# Mutating a nanobody against a DUF4258 domain-containing protein

The target is a DUF4258 domain-containing protein from the Microgenomates group.

Target sequence: MKIIYTKHAEEKLGTKEAKKFRITKSKIEIITKKPITQENLATGLVRAFGLVDEFRSLCIVYKKENGKIKIITFFPAEKGRYENKILS

Starting nanobody, numbered sequentially rather than by an antibody scheme: QVQLQESGGGLVQAGGSLRLSCAASGYNFDDFLSGWYRQAPGKEREFVAAIVLEDNTVYADSVKGRFTISRDNAKNTVYLQMNSLKPEDTAVYYCAADDLRRFGKDYWGQGTQVTVSS

Modelled complex:
Amino acid sequence: MKIIYTKHAEEKLGTKEAKKFRITKSKIEIITKKPITQENLATGLVRAFGLVDEFRSLCIVYKKENGKIKIITFFPAEKGRYENKILS
Amino acid sequence: QVQLQESGGGLVQAGGSLRLSCAASGYNFDDFLSGWYRQAPGKEREFVAAIVLEDNTVYADSVKGRFTISRDNAKNTVYLQMNSLKPEDTAVYYCAADDLRRFGKDYWGQGTQVTVSS
């Protein structure tokens, strides 16, 4: 399944914050395909969670559309921030 | 604090149109999913439509092509334009918002009744 990016997601990848958290397209795509957990927000709209590395995590929001995955946005964080909210 | 208030419901004949509005406050649309759900008597609440950012929309199959979700940033309002209405669209319609950064945190309006007569 082909993965494409919104203009918003492309611009966010170029920010100093994305580089600080080591967020790359390769990492986004790995997590999208094999998340630790995911939540269907609505039909065809998914929020996925995974680790960038042993210290950093990533929340990804994507849309399934016409046989493609469209990365809409993402939210990097230090490891542990999202795990507690997933369990609660 | 997030607040959602629906309006625009009412009684309409089959084939007609209605536009629902959801006045929203207390959150940044870029970090939230906005959406519409509905619940008919004796049935489970079901997804209708959702929007992320300005133009990333998704629809339930039952409404695709008839309903359009949109938003107006200046008015901080989410809309559901409902065309070609059918009696099976009769339900209470709920506006909802989900904080994309915080799993399991969502907000709901009080609902507005839509009744489609045959």
């Amino acid at each position: 399944m082909k993965i494409i990016y919104t203009k918003h997601a492309e611009e966010k990848l170029g920010t100093k914050e994305a580089k600080k958290f080591r967020i790359t397209k390769s990492k986004i795509e790995i997590i999208t395909k094999k998340p630790i957990t995911q939540e269907n927000l609505a039909t065809g709209l998914v929020r996925a969670f995974g680790l960038v590395d042993e210290f950093r995590s990533l929340c990804i929001v994507y849309k399934k559309e016409n046989g493609k995955i469209k990365i809409i946005t993402f939210f990097p964080a230090e490891k542990g921030r999202y795990e507690n909210k997933i369990l609660s | 604090q997030v607040q959602l208030q629906e309006s625009g419901g009412g009684l309409v004949q089959a084939g007609g149109s209605l536009r629902l509005s959801c006045a929203a406050s207390g959150y940044n649309f870029d970090d939230f999913l906005s959406g519409w759900y509905r619940q008919a008597p004796g049935k489970e609440r079901e997804f209708v439509a959702a929007i992320v950012l300005e133009d990333n929309t998704v629809y339930a199959d039952s409404v695709k092509g008839r309903f359009t979700i949109s938003r107006d940033n200046a008015k901080n309002t989410v809309y559901l334009q409902m065309n070609s209405l059918k009696p099976e669209d009769t339900a209470v319609y709920y506006c909802a918002a989900d904080d994309l950064r915080r799993f399991g945190k969502d907000y709901w309006g009080q609902g507005t009744q839509v009744t489609v007569s045959s």

All structures and binding effects described here are computed, not measured.

## Trial 1: Asn56Trp, Asp98Asn, Leu100Val

Together, Asn56Trp, Asp98Asn and Leu100Val are predicted to be very harmful. In the starting nanobody, Asn56 in CDR2 hydrogen-bonds to target Lys70. In CDR3, Asp98 forms a salt bridge with target Arg47, and Leu100 rests against target Val61 and Phe75. The mutations add bulk, remove a charge and shorten a hydrophobic side chain. The variant has no reliable pose, and the start remains the working design.

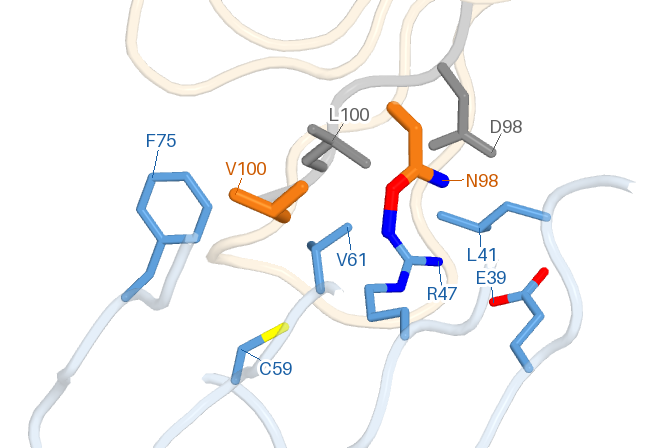
Leu100Val and Asp98Asn near target Arg47, Val61 and Phe75, with old side chains in gray, new ones in orange and target residues in blue. Throughout, dashed lines are the polar contacts of just the one model drawn; the text counts only contacts that most of the models share.

## Trial 2: Leu100Tyr

Leu100Tyr alone ranks worse than the working design. Besides its nonpolar contacts, the leucine makes a backbone hydrogen bond to target Arg47. With tyrosine, the model cannot place the nanobody with confidence. A large, rigid ring with a polar tip may fit poorly between target Val61 and Phe75.

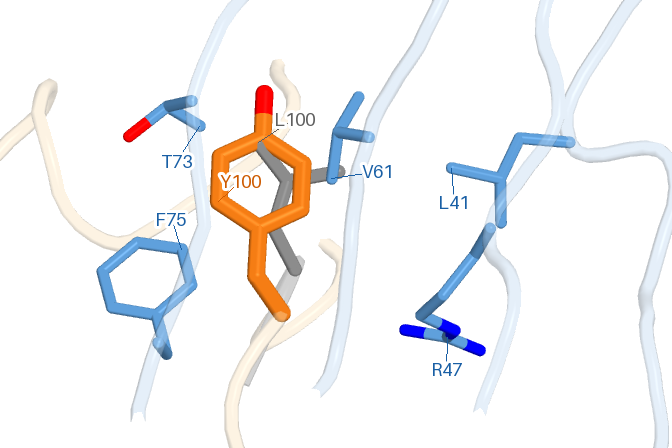
Leu100Tyr with target Arg47, Val61 and Phe75.

## Trial 3: Leu53Gly, Asp98Ser, Phe103Tyr

The combination of Leu53Gly, Asp98Ser and Phe103Tyr is predicted to be harmless, but brings no gain and is not kept. Glycine in CDR2 gives up the leucine's contacts with target His8 and Ile72. Serine loses the salt bridge, but also removes a negative charge near target Glu39. Tyr103 in CDR3 still meets target Glu39, Arg47 and Ile86, though no longer Phe49 or Cys59. These contacts seem dispensable, unless gains and losses cancel.

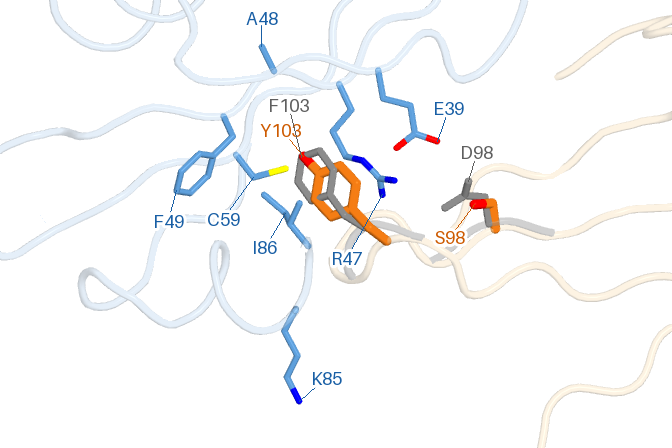
Phe103Tyr and Asp98Ser with target Glu39, Arg47, Phe49, Cys59 and Ile86.

## Trial 4: Val58Tyr, Tyr59Phe, Phe103Leu

Val58Tyr, Tyr59Phe and Phe103Leu are computed to be strongly unfavorable as a set. Val58 in CDR2 lies against target Leu45 and Lys63, while its neighbor Tyr59 has no stable contact. Tyrosine could crowd the valine's site, and leucine at 103 offers less surface than phenylalanine. No dependable pose emerges to test either idea.

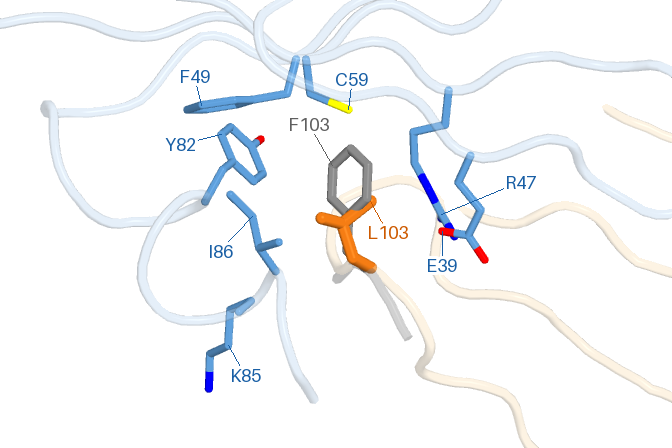
Phe103Leu with target Glu39, Arg47, Phe49, Cys59 and Ile86.

## Trial 5: Leu100Gln, Arg101Leu, Phe103Leu

With Leu100Gln, Arg101Leu and Phe103Leu, the nanobody ranks far worse, and its placement becomes uncertain. The original Leu100 and Arg101 both lean on target Phe75, so this trial alters both sides of that contact. A polar amide at the nonpolar site of Leu100 is a plausible cause, though the other two mutations may contribute.

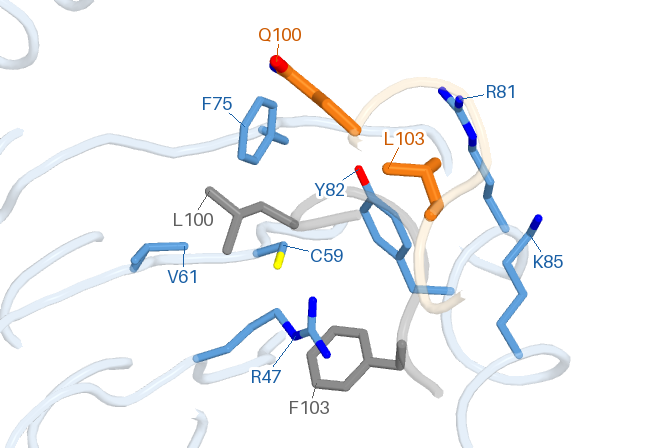
Phe103Leu and Leu100Gln, overlaid on the working design's pose, with target Arg47, Cys59, Val61 and Phe75.

## Trial 6: Leu53Val, Arg101Val

Leu53Val with Arg101Val is computed to be neutral, so the working design stays. Val53 keeps target His8 but no longer reaches Ile72. Val101 still touches target Phe75, suggesting that this contact needs no positive charge. Elsewhere, nanobody Glu54 gains hydrogen bonds to the backbone of target Lys7 and His8, perhaps offsetting losses that include the Asp98 salt bridge.

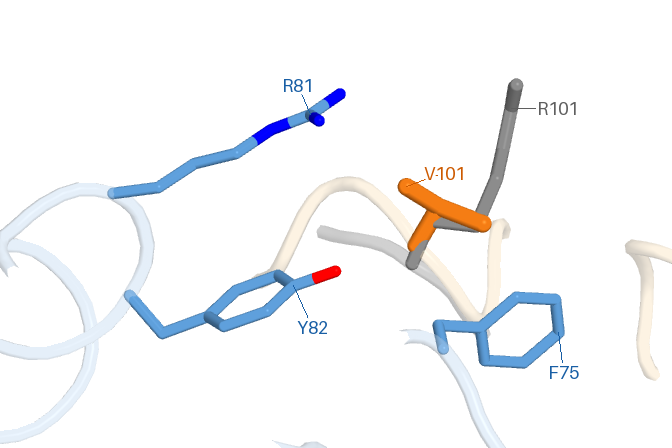
Arg101Val with target Phe75, Arg81 and Tyr82.

## Trial 7: Leu33Arg, Leu53Ser, Arg101Tyr

A large harmful effect is predicted for Leu33Arg, Leu53Ser and Arg101Tyr together, and no convincing pose is found. Leu33 in CDR1 normally sits against target Leu41 and Leu45, where a charged arginine would be costly to bury. That is a reasonable suspect, since position 53 has already tolerated glycine in another combination, but the new ring at 101 could also interfere.

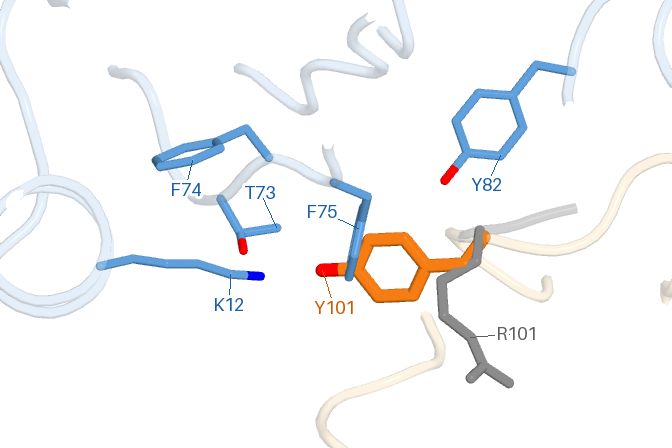
Arg101Tyr, overlaid on the working design's pose, with target Lys12, Phe74, Phe75 and Tyr82.

## Trial 8: Arg102Leu

The single CDR3 mutation Arg102Leu is predicted to be helpful and enters the working design. The arginine lies against target Lys85, bringing two positive charges close. Leucine instead packs against target Tyr82, and its backbone gains a hydrogen bond to target Arg47. Relief of charge repulsion and a better-seated loop probably account for the gain.

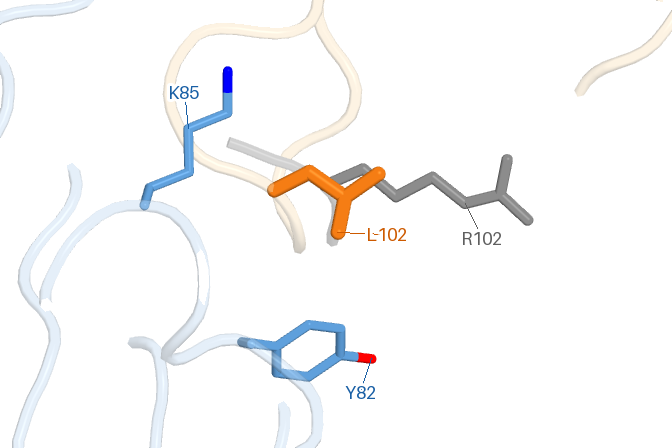
Arg102Leu with target Tyr82 and Lys85.

## Trial 9: Asp99Ser

Asp99Ser is computed to be unfavorable. Either residue at this CDR3 position makes a backbone hydrogen bond to target Arg47, but with serine the neighboring Asp98 loses its salt bridge to that arginine. Asp99 may help shape the loop, or supply negative charge near a positive part of the target, and it is retained.

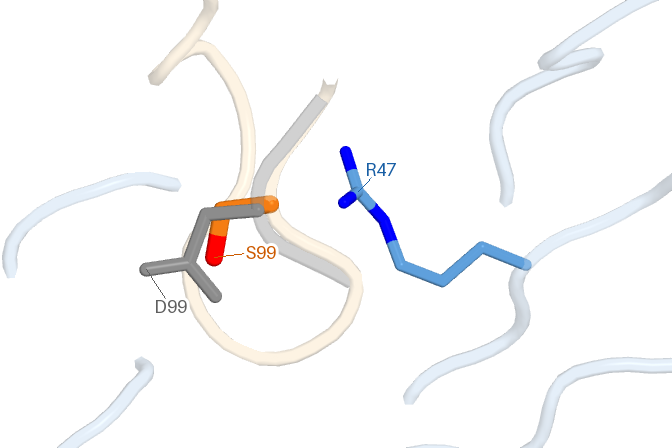
Asp99Ser with target Arg47.

## Trial 10: Asp30Asn, Arg101Leu, Gly104His

The variant carrying Asp30Asn, Arg101Leu and Gly104His ranks worse. Positions 30 in CDR1 and 104 in CDR3 only graze the target, before and after. Leu101 keeps the arginine's contacts with target Phe75 and Tyr82 and adds Cys59, but nanobody Leu102 loses its backbone hydrogen bond to target Arg47. The added packing may not make up for a disturbed loop.

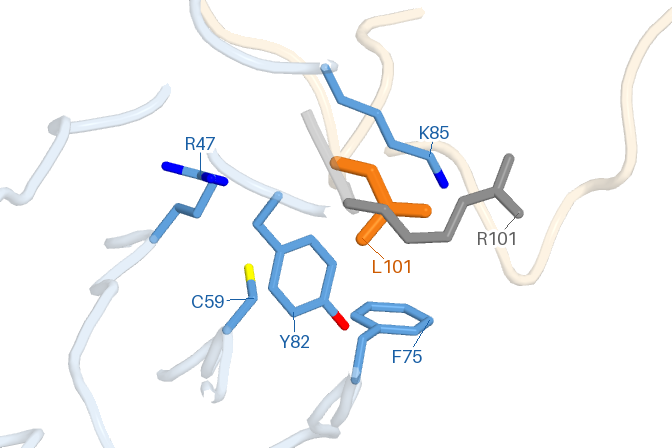
Arg101Leu with target Arg47, Cys59, Phe75 and Tyr82.

## Trial 11: Asp98Val, Phe103Pro, Gly104Lys

Asp98Val, Phe103Pro and Gly104Lys are jointly computed to be favorable, and all three are carried forward. Valine gives up the salt bridge to target Arg47 but ends the like-charge pairing with Glu39. Phe103 spans target Thr37 to Glu39 and Arg47 to Phe49, whereas proline settles on Lys85 and Ile86 in a target helix. Lys104 brushes target Arg47, Ile86 and Ser88, and nanobody Leu102 leaves target Tyr82.

Adding proline and removing glycine both restrict a backbone, so CDR3 may be held in a more suitable shape. No one mutation can be credited.

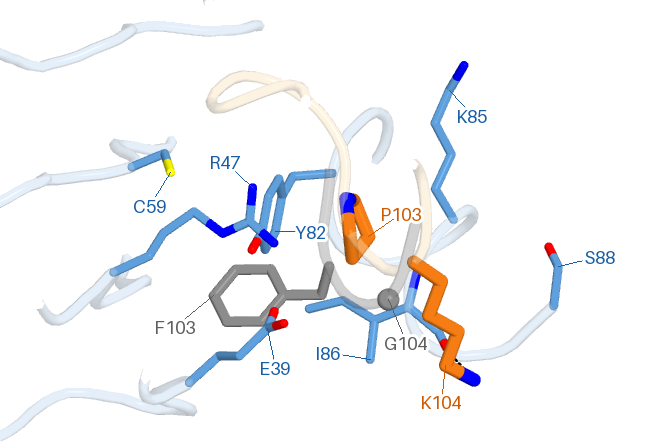
Phe103Pro and Gly104Lys with target Arg47, Lys85, Ile86 and Ser88.

## Trial 12: Leu53Pro, Pro103Phe, Lys105Thr

Combining Leu53Pro, Pro103Phe and Lys105Thr is predicted to be harmful. Pro53 keeps target Ile72 but loses His8, which nanobody Glu54 now contacts. The restored Phe103 trades target Lys85 and Ile86 for Arg47, Phe49, Cys59 and Tyr82, and nanobody Leu102 also leaves Lys85. Position 105 makes no lasting contact either way. Losing the hold on target Lys85 and Ile86 may matter, although proline could also strain CDR2.

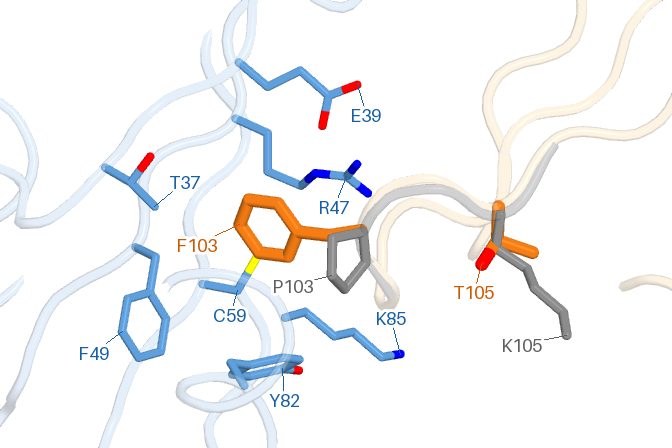
Pro103Phe and Lys105Thr with target Arg47, Phe49, Cys59, Tyr82 and Lys85.

## Trial 13: Asn56Ile, Tyr59Asn

With Asn56Ile and Tyr59Asn, the nanobody ranks better and becomes the working design. Isoleucine cannot keep the hydrogen bond to target Lys70, but it stays against target Ile72, a natural partner for a hydrophobic side chain. Position 59 only skims target Thr43 with either residue.

Other contacts shift too. Nanobody Asp30 and Asp31 gain target His8 and Phe75, respectively, and Lys104 hydrogen-bonds to the backbone of target Ser88. Meanwhile, nanobody Leu33 loses target Leu41, and Val52 loses Leu45. The benefit may therefore extend beyond the mutated pair.

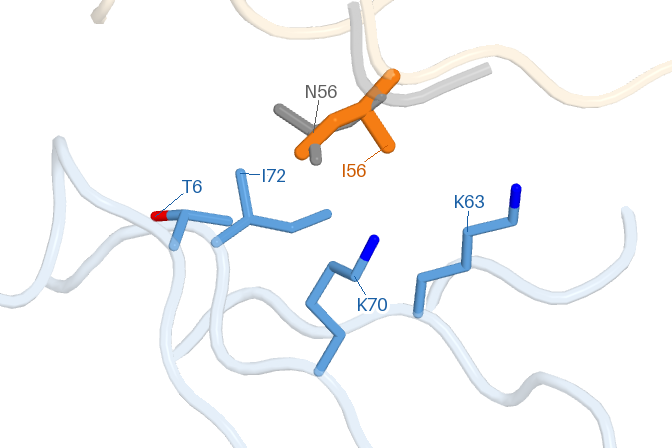
Asn56Ile with target Lys63, Lys70 and Ile72.

## Trial 14: Ala50Gln, Leu53Gln, Leu102Ile

Ala50Gln, Leu53Gln and Leu102Ile together are computed to be very unfavorable. The two CDR2 glutamines add hydrogen bonds to the backbone of target Thr43 and Ile72, respectively. However, nanobody framework residue Phe47 loses target Ala42 and Thr43, and Val58 loses target Leu45. Ile102 still touches target Lys85 but lacks the backbone bond to Arg47. New hydrogen bonds seem to be poor compensation for displaced packing and a loosened CDR3.

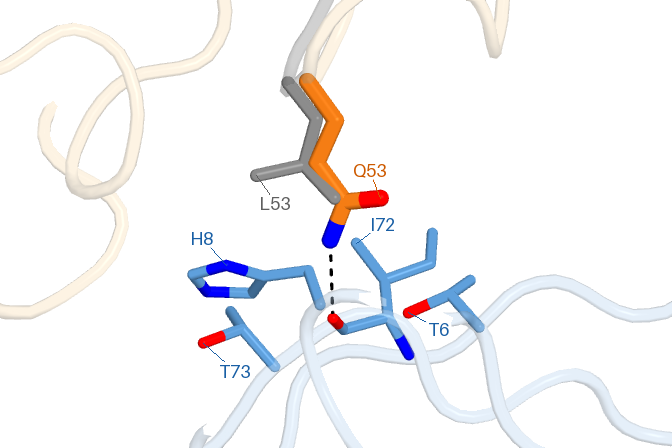
Leu53Gln with target Thr6, His8 and Ile72.

## Trial 15: Leu100Arg

By itself, Leu100Arg ranks far worse and yields no trustworthy pose. It puts a long, charged side chain where leucine covers target Val61 and Phe75, close to the positive target Arg47. Both burial of the charge and repulsion could work against it.

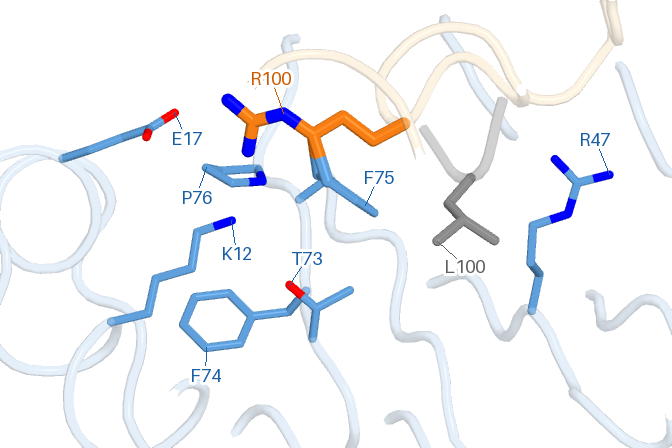
Leu100Arg with target Lys12, Glu17, Arg47 and Phe75.

## Trial 16: Phe32Tyr

Phe32Tyr in CDR1 is predicted to be harmful. Neither ring makes steady contact with the target. Even so, nanobody Asp31 loses target Phe75, and Lys104 loses its hydrogen bonds to the backbone of target Ile86 and Ser88. Any effect of the added hydroxyl appears to be indirect.

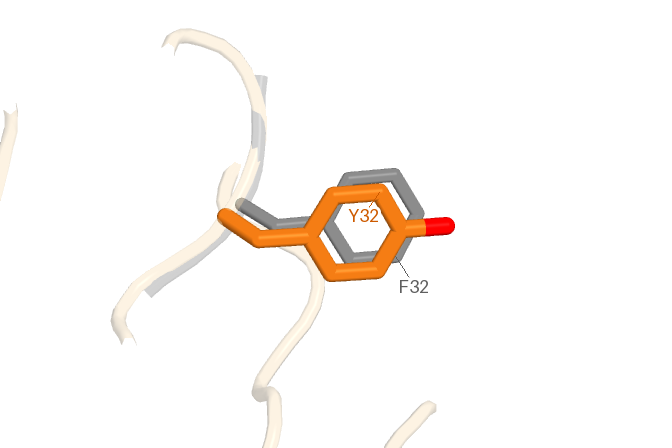
Phe32Tyr, with no target residue close enough to draw.

## Trial 17: Phe32Tyr, Ser34Asn, Glu54Gly

Phe32Tyr accompanied by Ser34Asn and Glu54Gly also ranks worse than the working design. None of these positions holds the target, before or after. Nanobody Asp31 again loses target Phe75, Pro103 loses Tyr82, and Lys104 loses its bond to the Ile86 backbone. The mutations may shift the loops from a distance.

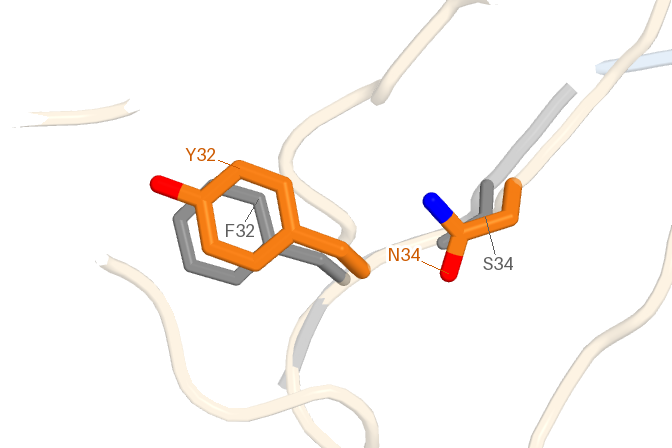
Phe32Tyr and Ser34Asn, with no target residue close enough to draw.

## Trial 18: Phe32Tyr, Ser34Asn, Lys105Ala

Phe32Tyr, Ser34Asn and Lys105Ala are predicted to be helpful together, and all join the working design. None has a steady target contact, so the interface offers no explanation. Compared with trial 17, this variant keeps Glu54 and replaces Lys105 in CDR3, and either difference could matter. The effect of a mutation such as Phe32Tyr cannot be read off from the outcome of a group that contains it.

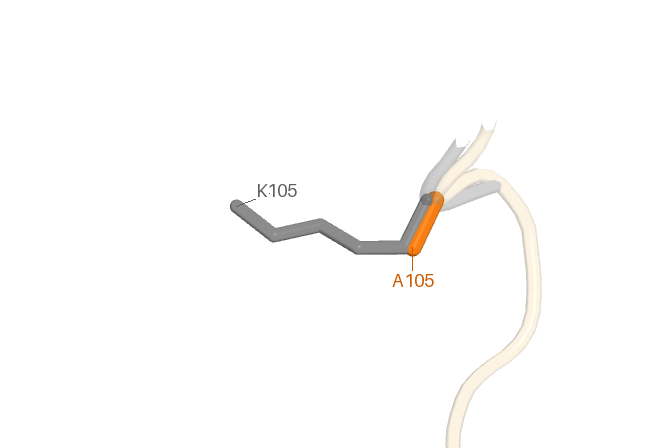
Lys105Ala, with no target residue close enough to draw.

## Trial 19: Asn59Asp, Leu100Asn, Lys104Asp

Asn59Asp, Leu100Asn and Lys104Asp are computed to be highly unfavorable, leaving the pose unresolved. Asn59 is peripheral, but Lys104 packs against target Ile86 and hydrogen-bonds to the backbone of Ile86 and Ser88. Aspartate is shorter and cannot donate side-chain hydrogen bonds. Asparagine at 100 also puts a polar group at the nonpolar site by target Val61 and Phe75. Either change could explain the result.

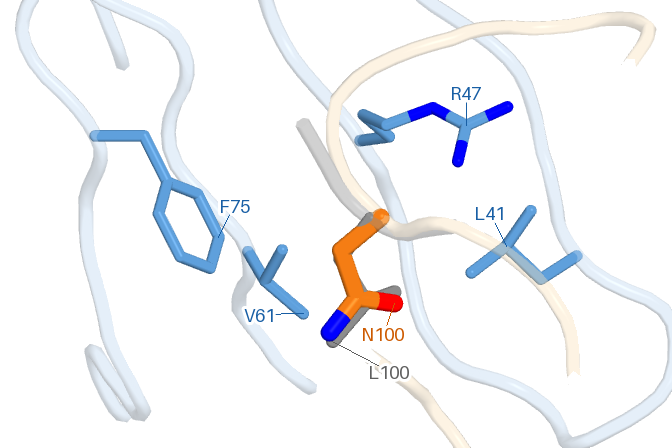
Leu100Asn with target Leu41, Arg47, Val61 and Phe75.

## The final design

The best design is the one from trial 18. It carries Phe32Tyr, Ser34Asn, Asn56Ile, Tyr59Asn, Asp98Val, Arg102Leu, Phe103Pro, Gly104Lys and Lys105Ala. It ranks far better than the start, and its interface is predicted with confidence.

Final sequence: QVQLQESGGGLVQAGGSLRLSCAASGYNFDDYLNGWYRQAPGKEREFVAAIVLEDITVNADSVKGRFTISRDNAKNTVYLQMNSLKPEDTAVYYCAAVDLRLPKADYWGQGTQVTVSS

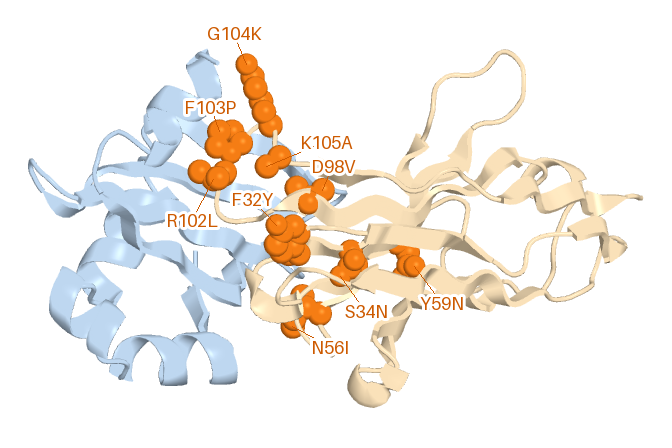
The final complex, with the target in pale blue, the nanobody in pale orange and side chains that differ from the start as orange spheres.

## What this target wants from a binder

The predictions favor a CDR3 whose backbone hydrogen-bonds to target Arg47 from positions 99, 100 and 102, with aspartate retained at 99. Position 100 appears to need leucine's size and nonpolar character against target Val61 and Phe75. Tyrosine and arginine are each unfavorable there alone, as is every combination containing valine, glutamine or asparagine at that position. Beside target Lys85, leucine at 102 is preferred to arginine. Pro103 and Lys104, adopted together with Val98, engage the target from Tyr82 to Ser88.

Outside CDR3, the favored contacts are largely hydrophobic. Nanobody Val52, Leu53 and Ile56 gather around target Ile72, while Leu33, Phe47 and Val58 cover target Leu41, Ala42, Thr43 and Leu45. The backbone of nanobody Thr57 adds a hydrogen bond to target Lys63.

The predictions argue against putting charged or bulky groups into these nonpolar sites, keeping arginine against target Lys85, or adding hydrogen bonds at the expense of packing and the backbone bonds to target Arg47. By contrast, the salt bridge to target Arg47 and the hydrogen bond to target Lys70 can both be given up in designs that rank better.